# Nanobody design against a Kangiella Roadblock/LAMTOR2 domain protein

The target is a Roadblock/LAMTOR2 domain-containing protein from Kangiella.

Target sequence: MNKQHLENTFDVFINKYFDLEMISLCTADGFGILHKSKGKSDVELDRLSAITSSLVSLGDASSNQVIGGALNSTIVETDNGNLLIKKITMADKPLVLSIVTSKKMLLGEANYLIGQCEKRLSASF

Starting nanobody (VHH), numbered sequentially along the chain: DVQLVESGGGLVQAGGSLRLSCAASGFTVSRSATYWGRQAPGKGREWVSGIVGSDGYTAYASSVKGRFTISRDNAKNTLYLQMNNLKPEDTALYYCVKPRQPPGSLWAPLDENDYWGQGTQVTVSS

Predicted structure:
Amino acid sequence: MNKQHLENTFDVFINKYFDLEMISLCTADGFGILHKSKGKSDVELDRLSAITSSLVSLGDASSNQVIGGALNSTIVETDNGNLLIKKITMADKPLVLSIVTSKKMLLGEANYLIGQCEKRLSASF
Amino acid sequence: DVQLVESGGGLVQAGGSLRLSCAASGFTVSRSATYWGRQAPGKGREWVSGIVGSDGYTAYASSVKGRFTISRDNAKNTLYLQMNNLKPEDTALYYCVKPRQPPGSLWAPLDENDYWGQGTQVTVSS
């Protein structure tokens, strides 16, 4: 895993998109790999990994039980912004990519953005 | 009680290989973050390699990448460090480390208050 390429990728996205507030990468079972945010504390980032893992686990269970398919992504839309969580695979291992956006970013834009971030991350692995 | 017991250190000539072991108890290595750290004479503690989570994501310090391989045997609850092409600069006391709290990144600094083993000495002669 190339630390510098991963950090540079997150920095490029965080600096390019005004309404992108946070990018997070963690393992499927909730261990943080790297997080970047606009002014958030590191203490909150540890909790984000655990919360994200829990949401993915519940989303997987719900998807299998109700729809009959594996979870691809989860969206938490709120009055103050959006959390998008996407299951990805890098070097044949599962990861969870997350972004937090302001309310001003349309969900379609946010979904496109997280997909672009995923594509660029492959060079870090 | 969390315990970490390192073994496999010794004296080896430059270019040689060693495999370090860390027998862990009081936690499950496959559900944890665990690291190898080292301390060379007169220097501070240095993060060397880490493995995290059930899928075994690994990371390495730039000084050892391509020469060292971290792995684990989940059935034995044991962490390993395979060290190839050893250099005199690799001479250090090597520690197995478990963070007290899940780290926010793979490259999180080692903390004196984490769980540490007693260490195993590796000496590389020129």
């Amino acid at each position: 895993m190339n630390k510098q390429h991963l950090e540079n990728t997150f920095d490029v996205f965080i600096n390019k998109y005004f309404d992108l507030e946070m990018i997070s990468l963690c393992t499927a079972d909730g261990f943080g790999i790297l997080h970047k945010s606009k002014g958030k504390s590191d203490v909150e980032l540890d909790r984000l990994s655990a919360i994200t893992s829990s949401l993915v686990s519940l989303g997987d269970a719900s998807s299998n039980q109700v729809i009959g398919g594996a979870l691809n992504s989860t969206i938490v839309e709120t009055d103050n912004g959006n959390l998008l969580i996407k299951k990805i695979t890098m070097a044949d291992k599962p990861l969870v990519l997350s972004i937090v956006t302001s309310k001003k970013m349309l969900l379609g834009e946010a979904n496109y953005l997280i997909g672009q971030c995923e594509k660029r991350l492959s060079a870090s692995f | 009680d969390v315990q970490l017991v390192e073994s496999g250190g010794g004296l080896v000539q430059a270019g040689g290989s060693l495999r370090l072991s860390c027998a862990a108890s009081g936690f499950t290595v496959s559900r944890s973050a665990t690291y190898w750290g080292r301390q060379a004479p007169g220097k501070g503690r240095e993060w060397v390699s880490g493995i995290v989570g059930s899928d075994g994501y690994t990371a390495y310090a730039s000084s050892v990448k391509g020469r060292f391989t971290i792995s684990r045997d989940n059935a034995k609850n044991t962490l390993y460090l395979q060290m190839n092409n050893l250099k005199p600069e690799d001479t250090a006391l090597y520690y197995c480390v478990k963070p007290r709290q899940p780290p926010g990144s793979l490259w999180a600094p080692l903390d004196e208050n984490d769980y540490w083993g007693q260490g195993t000495q590796v000496t590389v002669s020129s």

All structures and effects reported here come from a prediction model, not from measurement.

## Step 1: S32K

With S32K in CDR1, the nanobody is less likely to bind, by the model. S32 only grazes target F31, and the lysine variant has no reliable pose. A long, charged side chain may fit poorly beside that aromatic ring. The starting design remains the running best.

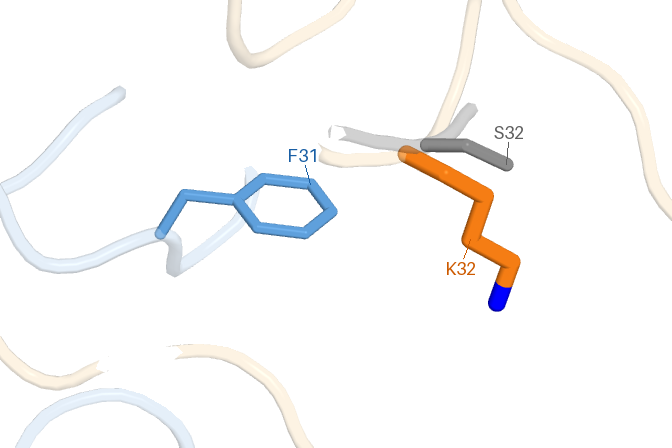
S32K beside target F31, with the old side chain gray, the new one orange and target residues blue. The close-ups each come from a single predicted structure, whose polar contacts are dashed; the text goes by what most predictions agree on, which may be fewer bonds.

## Step 2: D55W/S105N

D55W/S105N is predicted to improve binding and becomes the running best. In CDR2, W55 packs against target P94 as the aspartate did, but loses the backbone hydrogen bond to target K93. In CDR3, N105 still only brushes target G32 and I33, now also L34. Target M1 trades contact with binder L106 for Y57. A broad ring may suit the proline better than a carboxylate, but neither replacement is tested alone.

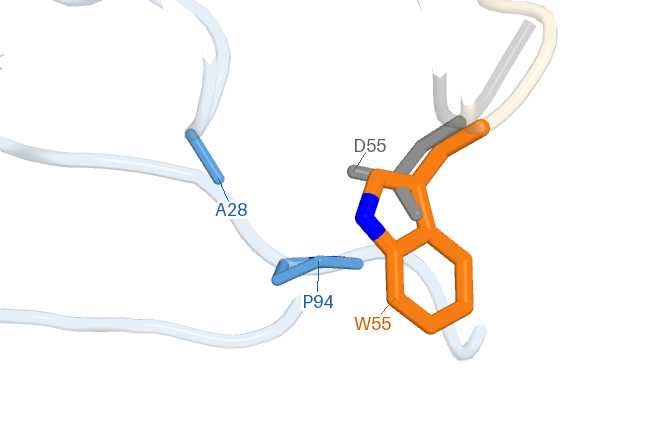
D55W with target A28 and P94.

## Step 3: Y57F

Y57F in CDR2 leaves the prediction essentially unchanged and is not kept. Removing the hydroxyl costs a hydrogen bond to the backbone of target P94, while the ring still lies against target M1, T27, K93 and L95. The packing seems to matter more than that bond.

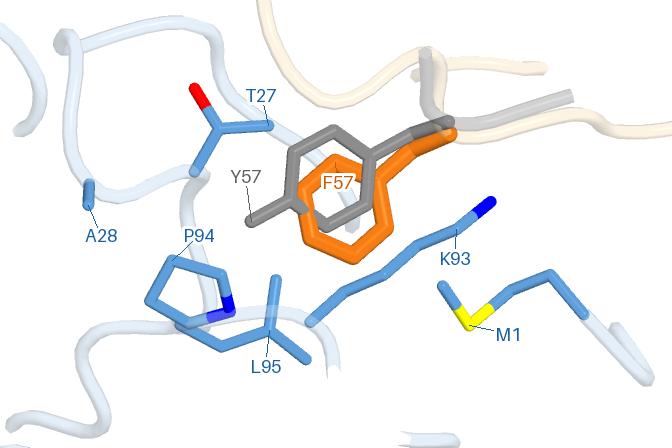
Y57F among target M1, T27, K93, P94 and L95.

## Step 4: R31V

R31V in CDR1 comes out level, so the running best stands. Both arginine and valine make only marginal contact with target F31, suggesting that this position contributes little.

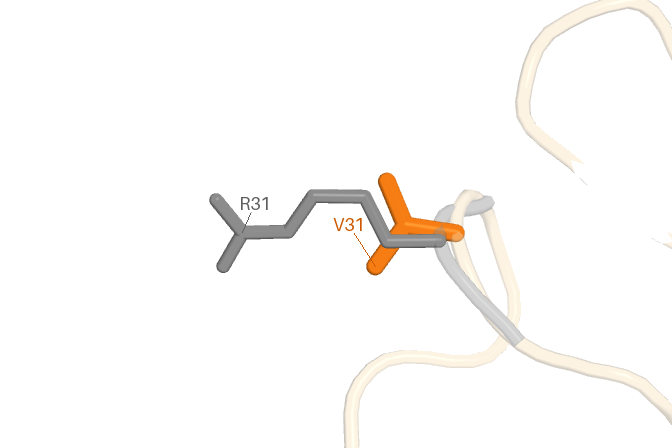
R31V, with no target residue near enough to be drawn.

## Step 5: W55Y

The model finds W55Y about as likely to bind as the running best, and W55 stays. Tyrosine keeps the packing on target P94, adds A28 and restores the backbone hydrogen bond to K93. These extra contacts bring no clear gain, and either aromatic residue appears to serve.

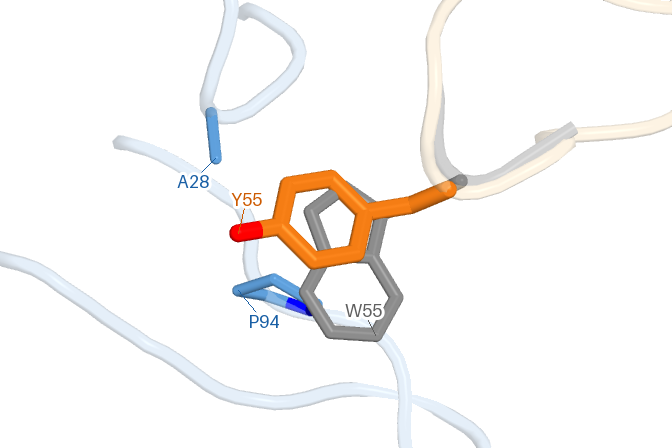
W55Y with target A28 and P94.

## Step 6: S32R/V52L/Y57F

S32R/V52L/Y57F comes out far behind in the prediction and is dropped. The model cannot place this variant with confidence. Since Y57F alone is neutral, suspicion falls on the other two replacements. R32 recalls the lysine of step 1, and leucine may be too large where V52, in CDR2, rests on target F31.

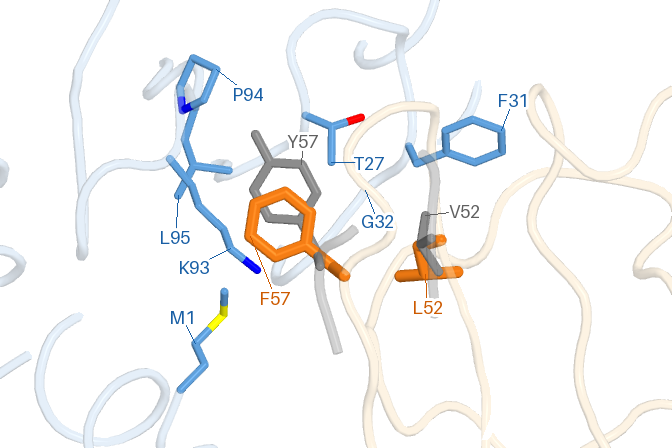
Y57F and V52L with target residues including M1, T27, F31, K93 and L95.

## Step 7: P102W

P102W in CDR3 makes no appreciable difference to predicted binding and is set aside. Tryptophan keeps proline's packing on target F31, extends it to G32 and hydrogen bonds to the G32 backbone. However, binder P103 and G56 lose backbone hydrogen bonds to target G32 and K93, respectively, so gains and losses may cancel.

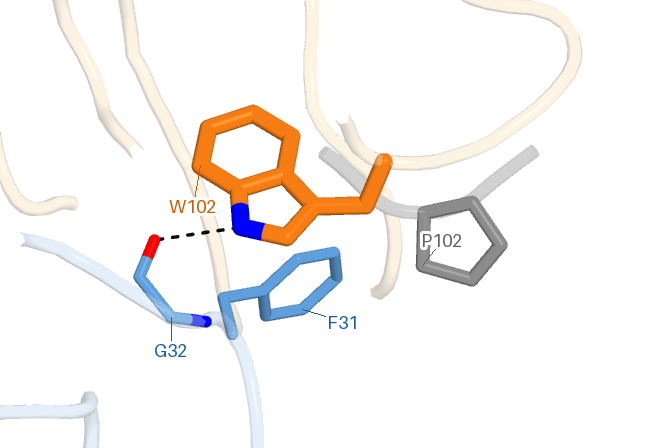
P102W against target F31 and G32.

## Step 8: P103H

The nanobody is more likely to bind, by the model, with P103H in CDR3, giving a new running best. P103 packs on target F31 and shares a backbone hydrogen bond with G32. Histidine gives up that bond but covers both G30 and F31.

The neighboring contacts shift too: binder N105 settles against target G32 and L45, while P102 loses its packing on F31 and L106 its backbone bond with I33. Removing a rigid proline may let the loop fit the target differently.

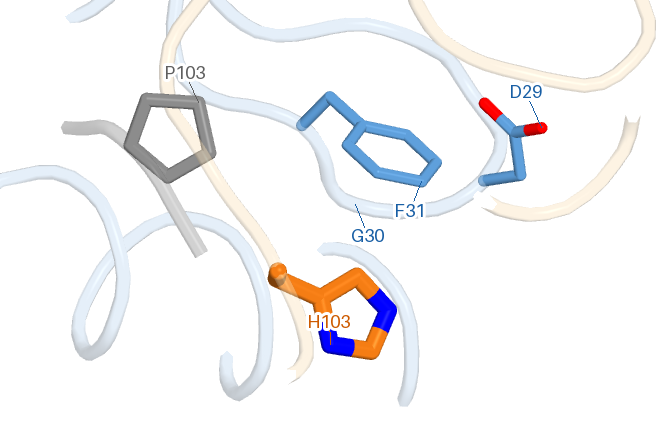
P103H with target D29, G30 and F31, the old binder laid onto the new pose.

## Step 9: V52R/P102F/G104E

V52R/P102F/G104E is predicted to impair binding severely and is discarded. No dependable pose remains. Arginine puts a long, charged side chain where V52 packs on target F31, and glutamate adds bulk and negative charge to a CDR3 loop near acidic target D46. Either could be responsible. P102F seems less suspect, since tryptophan is tolerated there, although in an earlier background.

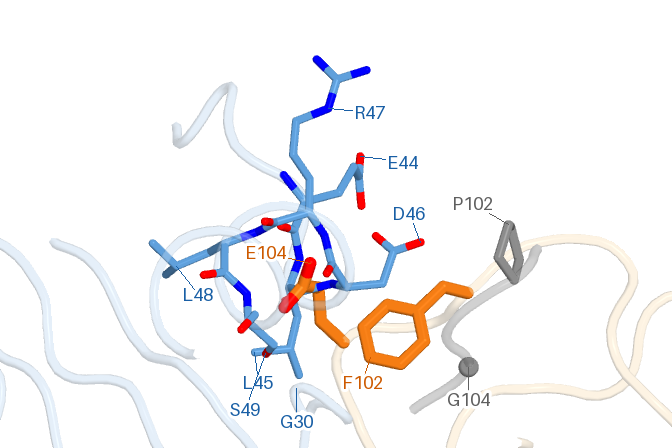
G104E and P102F laid onto the earlier design's pose, with target residues including G30, E44, L45 and D46.

## Step 10: Y57K/N105H

Y57K/N105H makes binding much less likely, by the model, and is not carried forward. The variant's pose is uncertain. Lysine removes the ring that packs on target T27, K93, P94 and L95, and could be repelled by K93. Histidine may also disturb the fit of N105 against target G32 and L45, and the two effects cannot be separated.

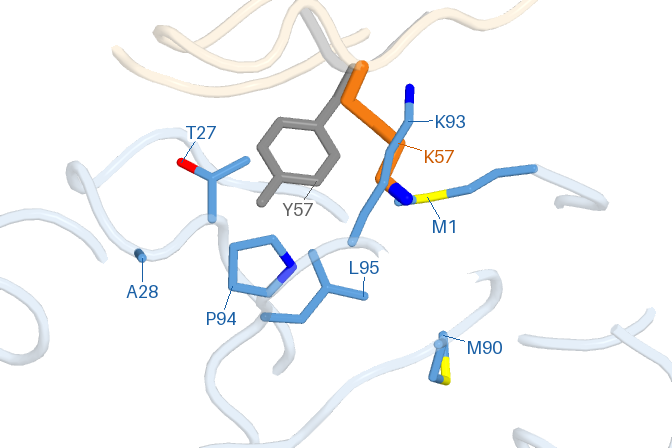
Y57K laid onto the earlier design's pose, among target residues including M1, T27, K93, P94 and L95.

## Step 11: S32T/G53R/S54Y

With S32T/G53R/S54Y, the prediction falls far behind, and the running best is unchanged. The model finds no convincing pose. In CDR2, G53 lies at the edge of contact with target D29 and F31, and S54 hydrogen bonds to D29 through both backbone and side chain. Two large residues here could crowd the target loop, though S32T may also contribute.

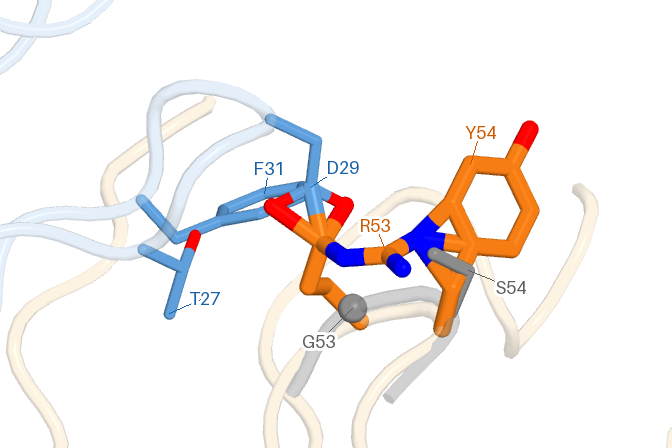
G53R and S54Y with target T27, D29 and F31.

## Step 12: T58L/G104Y

A large impairment of binding is predicted for T58L/G104Y, so it is dropped. Position 58 in CDR2 skims target M1 before and after, as position 104 does target F31 and G32. Binder H103 even gains packing on target D46. The contacts do not explain the loss.

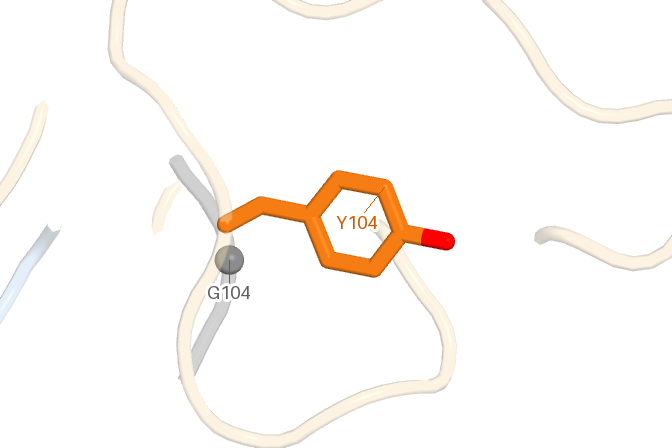
G104Y, with no target residue within drawing range.

## Step 13: Y57F

Y57F now comes out ahead in the prediction and joins the running best. Phenylalanine loses the packing and hydrogen bond at target P94, keeps T27, K93 and L95, and picks up M1. Target M1 also gains packing from binder L106 and a hydrogen bond to its backbone from framework K65. Binder N105 reaches target D46, while G56 loses its bond to K93.

The added contacts around the target's N-terminus may account for the gain. The same replacement is neutral in step 3, before P103H, so its value appears to depend on the rest of the binder.

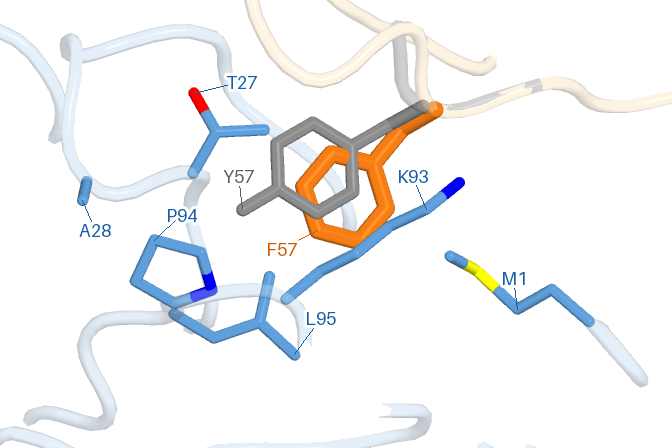
Y57F with target M1, T27, K93, P94 and L95.

## Step 14: F57Q

F57Q is predicted to impair binding, and F57 is retained. Glutamine packs only on target M1, abandoning T27, K93 and L95. Binder K65 and L106 also lose their hold on M1, although G56 regains its bond to target K93. A flexible polar side chain apparently cannot cover this patch as a ring does.

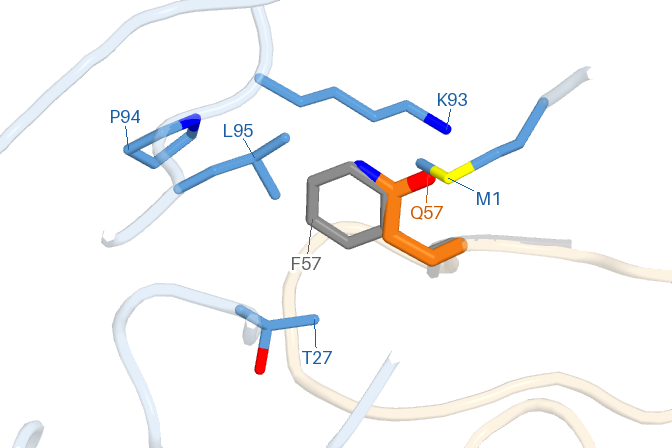
F57Q among target M1, T27, K93, P94 and L95.

## Step 15: S54I/Q101K/G104A

By the model, S54I/Q101K/G104A is more likely to bind, and all three replacements are carried forward. In CDR3, Q101 hardly reaches target D46, whereas K101 forms a salt bridge with it. I54 loses serine's side-chain hydrogen bond to target D29 but keeps the backbone one. A104, like glycine, only grazes target F31 and G32. The salt bridge is a plausible source of the gain, but no variant isolates it.

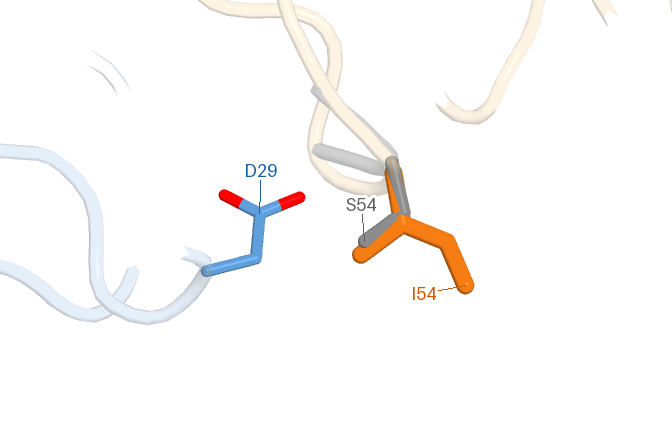
S54I next to target D29.

## Step 16: I54K

I54K comes out about even in the prediction and is not adopted. Lysine keeps the backbone hydrogen bond to target D29 and forms no salt bridge with it. This contact seems to rest on the main chain, which both residues supply.

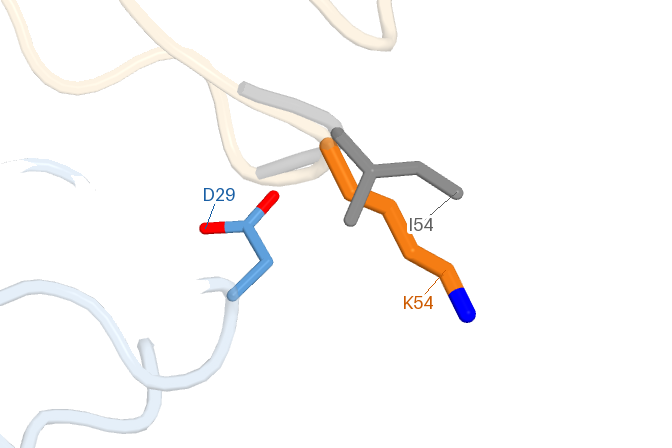
I54K next to target D29.

## The final design

The overall best is the design from step 15, carrying S54I/D55W/F57 in CDR2, the last through Y57F, and Q101K/P103H/G104A/S105N in CDR3. It is far more likely to bind than the start, by the model, and its interface is predicted with confidence.

Final sequence: DVQLVESGGGLVQAGGSLRLSCAASGFTVSRSATYWGRQAPGKGREWVSGIVGIWGFTAYASSVKGRFTISRDNAKNTLYLQMNNLKPEDTALYYCVKPRKPHANLWAPLDENDYWGQGTQVTVSS

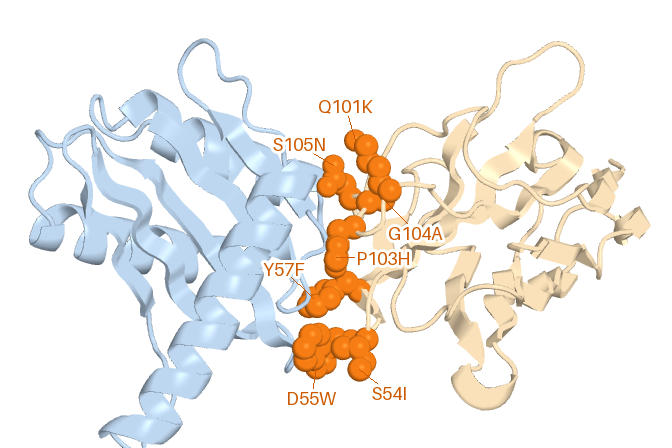
The final complex, with the target pale blue, the binder pale orange and side chains that differ from the start as orange spheres.

## What the target wants from a binder

The predictions favor an aromatic ring at binder position 57, against target M1, T27, K93 and L95, with phenylalanine preferred once H103 is present. At binder 55, tryptophan and tyrosine do equally well on target P94. Binder 54 bonds to target D29 through its backbone and accepts isoleucine or lysine.

Target F31 is covered by binder A33, V52 and H103, with histidine favored over proline. Binder L106 and W107, never varied, provide hydrophobic packing on target M1 and I33. The favored design also has binder N105 against target G32 and L45, and K101 paired with target D46, though each arrives alongside other replacements.

The predictions argue against lysine at binder 32 and glutamine at 57. Lysine at 57 and larger residues at 52, 53 and 104, other than A104, appear only in combinations that fare much worse, so they call for caution without being individually to blame. Overall, the model favors aromatic cover for the target's nonpolar patches and compact residues at binder 32, 52, 53 and 104, around target F31.